The target is a DUF5659 domain-containing protein from Clostridium, possibly a single domain of it: MNNLNEKYYSVHSLMLANAITFITGLKPMKFDDVNREDKKVFSFEKTEELIEAMNILNEAKNKLRR

The starting binder is an antibody Fv: VH: QVQLVQSGAELKKPGASVKLSCKASGYTFTSYDMSWVKQATGQGLEWIGEINPETGAAYYNEKFKGRATLTADKSTSTAYMELRSLRSEDSAVYFCARQDEDSFFDIWGTGTTVTVSS VL: DIQMTQSPSSLSASVGDRVTITCKASDHVFLYLAWYQQKPGQAPRLLISGASILDTGVPSRFSGSGTGKDYTLTISSLQPEDFATYYCQQNFSYPYTFGGGTKVEIK

The site spans a strand (Y9, S10), a helical face (I51 to N62) and a polar loop (N35 to K39). VL covers the strand and much of the helix. VH holds the loop and reaches K61 and R65 with its CDR-H3. Binder residues always carry a VH or VL label, and unlabelled residues are the target's. Numbering is sequential along each chain and follows no antibody scheme.

All structures and outcomes here are computed, and none has been checked by experiment. Each design is made from the best so far, the incumbent, and compared with it.

## Design 1: VL 92

The replacement is F to Y at position 92 of VL, in CDR-L3, where the phenyl ring rests against Y9 and M54. The design ranks better and becomes the incumbent. The tyrosine keeps Y9, trades M54 for S10 and hydrogen-bonds to the S10 backbone. That bond probably anchors the ring to the strand, outweighing some lost VH contact with D38.

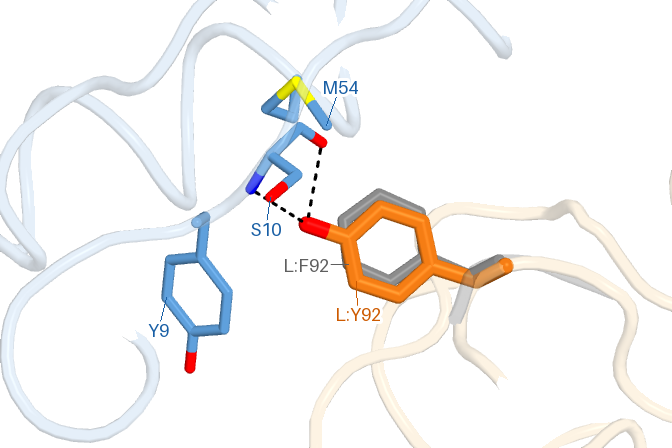
VL F to Y at position 92 beside Y9, S10 and M54, with the old side chain gray, the new one orange and target residues blue. Only one of the repeated predictions is pictured each time, with dashes for its possible hydrogen bonds; the text counts only contacts that most of the models share.

## Design 2: VL 30 and 50

VL takes F to Y at position 30 and G to T at position 50. VL F30 lies against Y9, I51 and M54, while the VL G50 backbone hydrogen-bonds to N62. Together they rank far worse, and no reliable binding arrangement emerges. A hydroxyl may suit the hydrophobic patch poorly, or threonine may crowd the helix, but the effects cannot be separated.

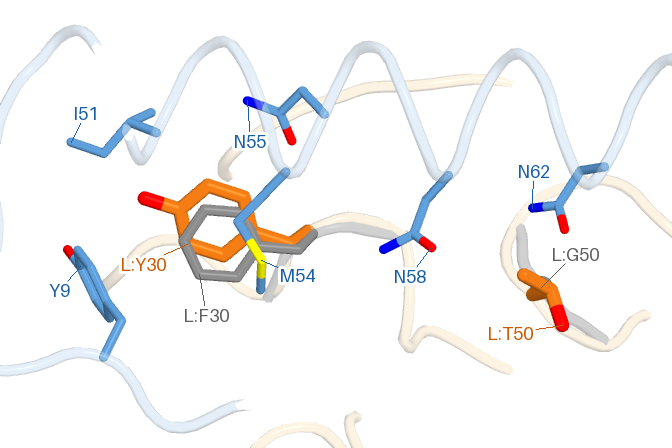
VL F to Y at position 30 and G to T at position 50, overlaid on the incumbent's pose near Y9, I51, M54 and N62.

## Design 3: VL 31

CDR-L1 changes from L to S at VL position 31, where leucine lies across N55, N58 and E59. This is predicted to impair binding. Serine only grazes E59 and N62, and seems too short to cover the helix, polar though this stretch is.

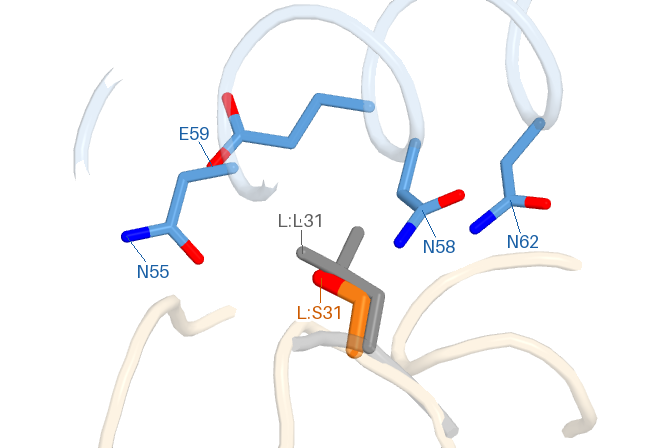
VL L to S at position 31, with N55, N58, E59 and N62.

## Design 4: VH 59 and VL 92

This design pairs Y to E at position 59 of VH with Y to W at position 92 of VL. VH Y59 contacts N35 and R36, and VL Y92 holds Y9 and S10. It ranks far worse. The glutamate keeps its loop contacts but sits near a like charge, the target's D33. Tryptophan moves to V11, L16 and M54, giving up the S10 bond. Either change could be responsible.

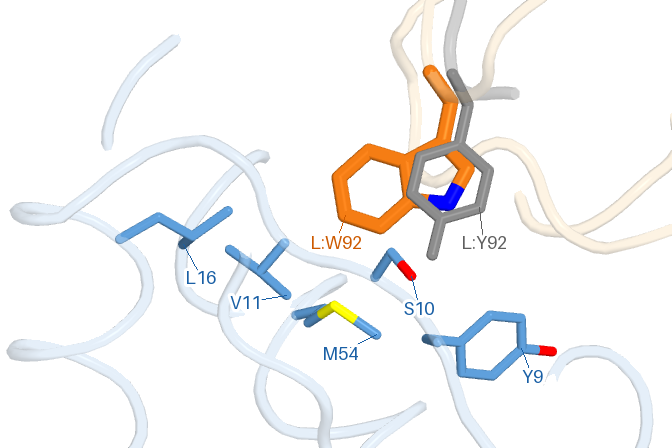
VL Y to W at position 92, with Y9, S10, V11, L16 and M54.

## Design 5: VL 92

Next comes Y to V at position 92 of VL, replacing the ring that meets Y9 and bonds to S10. Predicted binding is severely impaired. Valine touches only Y9, and VL D27 and VL H28 stop packing against that residue. A short aliphatic side chain apparently cannot reach S10 or support the cluster around Y9.

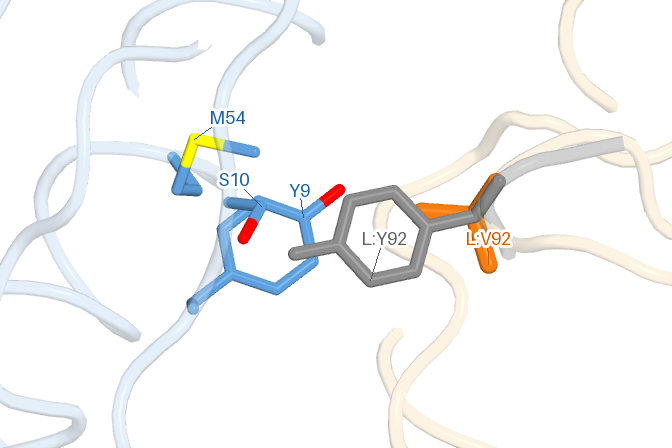
VL Y to V at position 92, with Y9, S10 and M54.

## Design 6: VH 58 and VL 53

The replacements are A to D at position 58 of VH and I to V at position 53 of VL. The alanine brushes N35 and R36, and the isoleucine rests on N62. The pair is predicted to improve binding, and both pass into the new incumbent. Aspartate remains marginal to the loop, while valine contacts N62 and R66. These modest changes do not clearly explain the gain, and neither replacement can claim it alone.

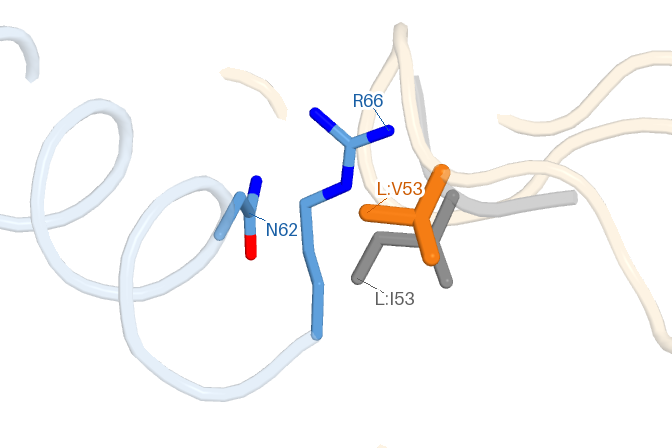
VL I to V at position 53, with N62 and R66.

## Design 7: VL 28

VL H28 sits against Y9 and I51, and the replacement is H to P at position 28. The result ranks far worse. Proline scarcely reaches Y9, the binder shifts, and VL D27 loses its hydrogen bond to Y9 and salt bridge to K46. Proline probably both removes packing surface and constrains the CDR-L1 backbone.

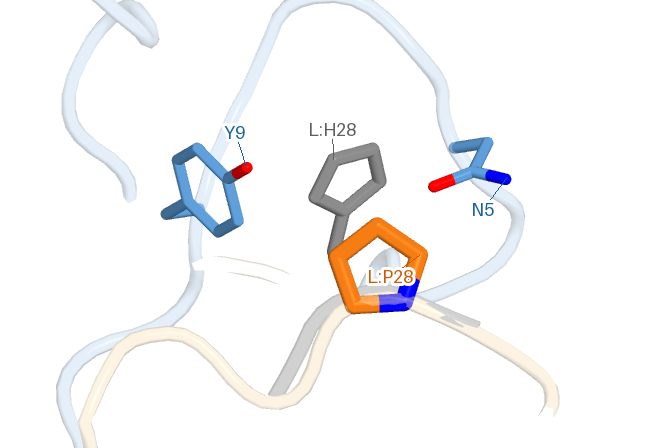
VL H to P at position 28, with the old binder overlaid on the new pose near N5 and Y9.

## Design 8: VH 101

In CDR-H3, VH takes E to L at position 101, a residue with no consistent target contact. The design ranks worse. Leucine makes no lasting contact either, so the contacts leave the loss unexplained.

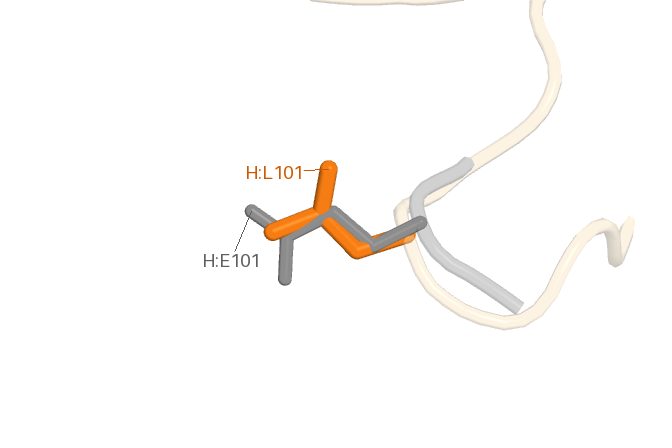
VH E to L at position 101, with no target residue close enough to draw.

## Design 9: VL 92

Y to F at position 92 of VL restores the starting residue in place of the tyrosine bonded to S10. This is predicted to impair binding greatly. The ring returns to Y9 and M54, and the S10 bond disappears. Because the side chains differ only by a hydroxyl, the comparison strongly suggests that this group is what makes tyrosine valuable.

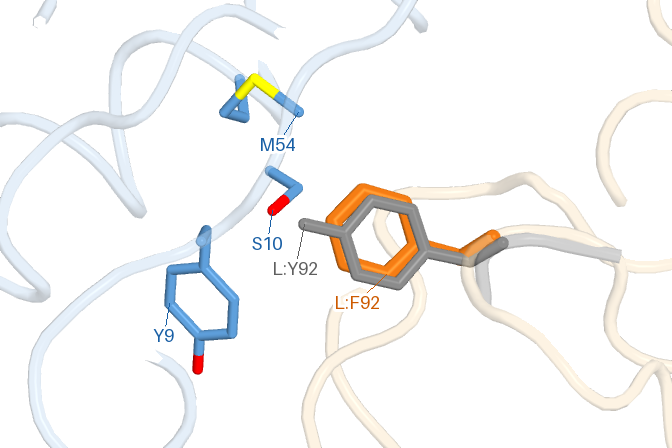
VL Y to F at position 92, with Y9, S10 and M54.

## Design 10: VH 59

The replacement is Y to N at position 59 of VH, where the ring leans on N35 and R36. It ranks better and is carried into the incumbent. Asparagine touches the same residues, so the contacts offer no clear reason. A compact, neutral amide may suit this polar loop without bringing a negative charge near the target's D33.

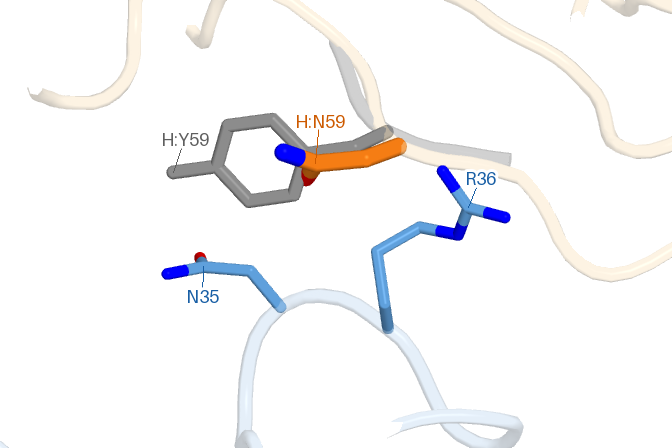
VH Y to N at position 59, with N35 and R36.

## Design 11: VL 50 and 92

VL receives G to S at position 50 and Y to H at position 92. The glycine backbone bonds to N62, and the tyrosine engages Y9 and S10. The combination ranks far below the incumbent. Serine preserves the N62 bond, whereas histidine only skims Y9, S10, H12 and M54. The lost strand anchor is the likelier cause, though serine may contribute.

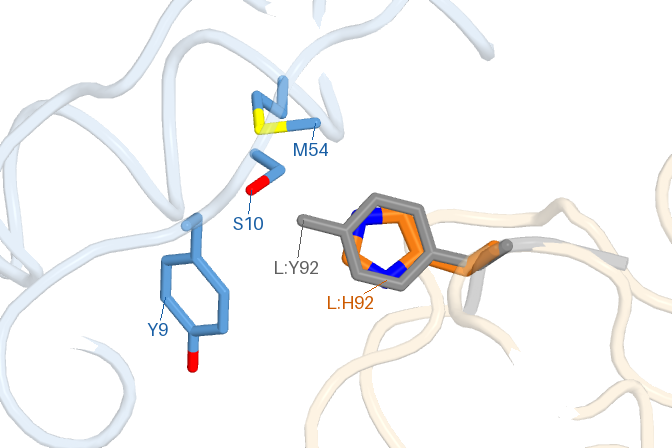
VL Y to H at position 92, with Y9, S10 and M54.

## Design 12: VL 28

H to Y at position 28 of VL changes the ring lying on Y9 and I51. Binding is predicted to be impaired. Tyrosine keeps both partners, but the framework residue VL T67 loses its hydrogen bond to E59. The larger ring may slightly alter how VL sits.

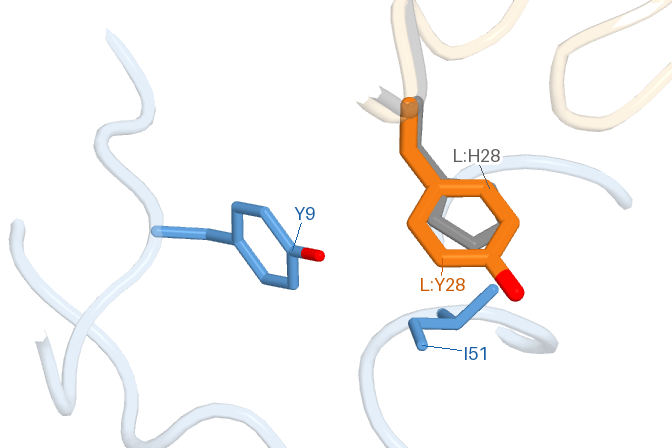
VL H to Y at position 28, with Y9 and I51.

## Design 13: VL 30

Here the replacement is F to M at position 30 of VL. Phenylalanine contacts Y9, I51 and M54, and its backbone bonds to N58. The design ranks far worse. Methionine retains Y9 and I51 but loses M54 and the N58 bond, and the binder slips into a different pose. Hydrophobicity alone seems insufficient, and the shape of the phenyl ring may hold CDR-L1 in register.

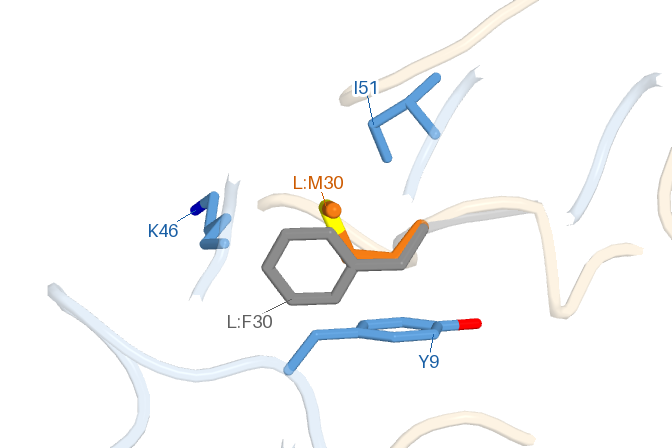
VL F to M at position 30, with the old binder overlaid on the new pose near Y9, K46 and I51.

## Design 14: VH 57 and VL 31

A to H at position 57 of VH accompanies L to Y at position 31 of VL. The alanine touches E37 and D38, and the leucine N55 and E59. A large impairment of binding is predicted. Histidine keeps the loop contacts, and tyrosine adds N58 and a hydrogen bond to E59. However, VH T55 loses its bond to D38, and VL T67 its bond to E59. Either larger side chain may displace its neighbours.

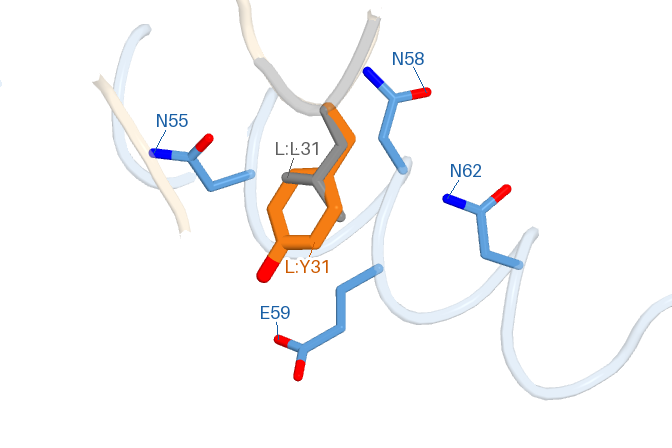
VL L to Y at position 31, with N55, N58, E59 and N62.

## Design 15: VH 102

VH D102 forms a salt bridge with K61, and the replacement is D to Y at position 102. This ranks far worse. Tyrosine makes only glancing contact with R65, and the pose moves. The charge pair probably secures CDR-H3 to the basic end of the helix, which a neutral ring cannot do as well.

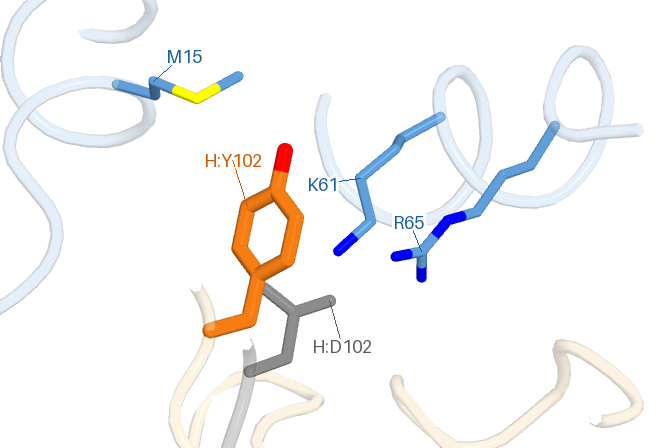
VH D to Y at position 102, with M15, K61 and R65.

## Design 16: VH 57 and 102

VH takes A to L at position 57, next to E37 and D38, and D to Y at position 102, opposite K61. The design ranks far worse and yields no dependable pose. The tyrosine is already damaging alone in design 15, so leucine offers no rescue, and its own effect remains unknown.

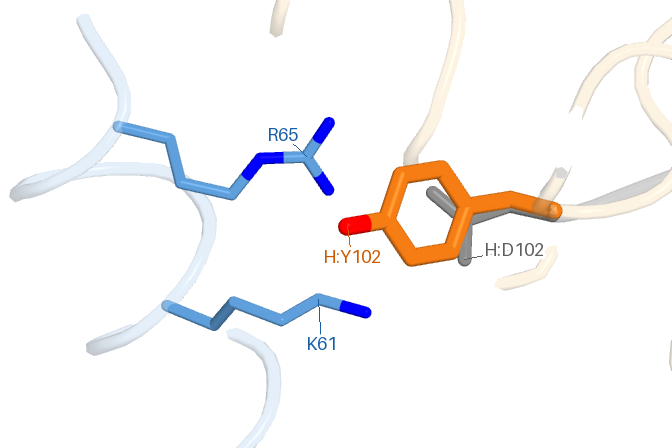
VH D to Y at position 102, overlaid on the incumbent's pose near K61 and R65.

## What the target wants

Design 10 is the best overall. It combines VH D58, VH N59, VL V53 and VL Y92, and ranks far better than the start, with a confidently predicted interface.

Its sequence is: VH: QVQLVQSGAELKKPGASVKLSCKASGYTFTSYDMSWVKQATGQGLEWIGEINPETGADNYNEKFKGRATLTADKSTSTAYMELRSLRSEDSAVYFCARQDEDSFFDIWGTGTTVTVSS VL: DIQMTQSPSSLSASVGDRVTITCKASDHVFLYLAWYQQKPGQAPRLLISGASVLDTGVPSRFSGSGTGKDYTLTISSLQPEDFATYYCQQNYSYPYTFGGGTKVEIK

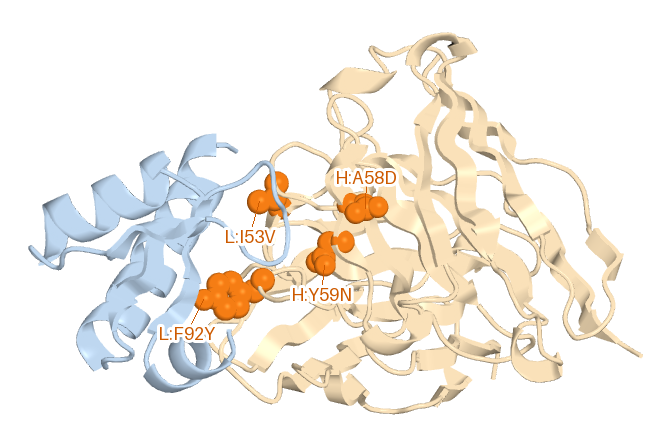
The final complex, with the target pale blue, the binder pale orange and side chains that differ from the start as orange spheres.

Around the strand and the I51 and M54 patch, the predictions favor specific rings: VL Y92 to bond with the S10 backbone, VL F30 to fill the patch, and VL H28 beside Y9. Along the helix they favor the mid-sized hydrophobic VL L31 and the acidic VH D102 facing K61. At the polar loop they favor the small, neutral VH N59. The best model also keeps salt bridges from VH D33 and VH E50 to R36, and hydrogen bonds from VH N52 and VH T55 to D38, although no design replaces these residues.

The predictions argue against losing the hydroxyl at VL 92, shortening VL 31, placing proline at VL 28, or giving up the ring at VL 30 or the acid at VH 102. Larger side chains at VL 50 and VH 57, and an acid at VH 59, appear only in paired replacements that rank poorly, so they call for caution rather than exclusion.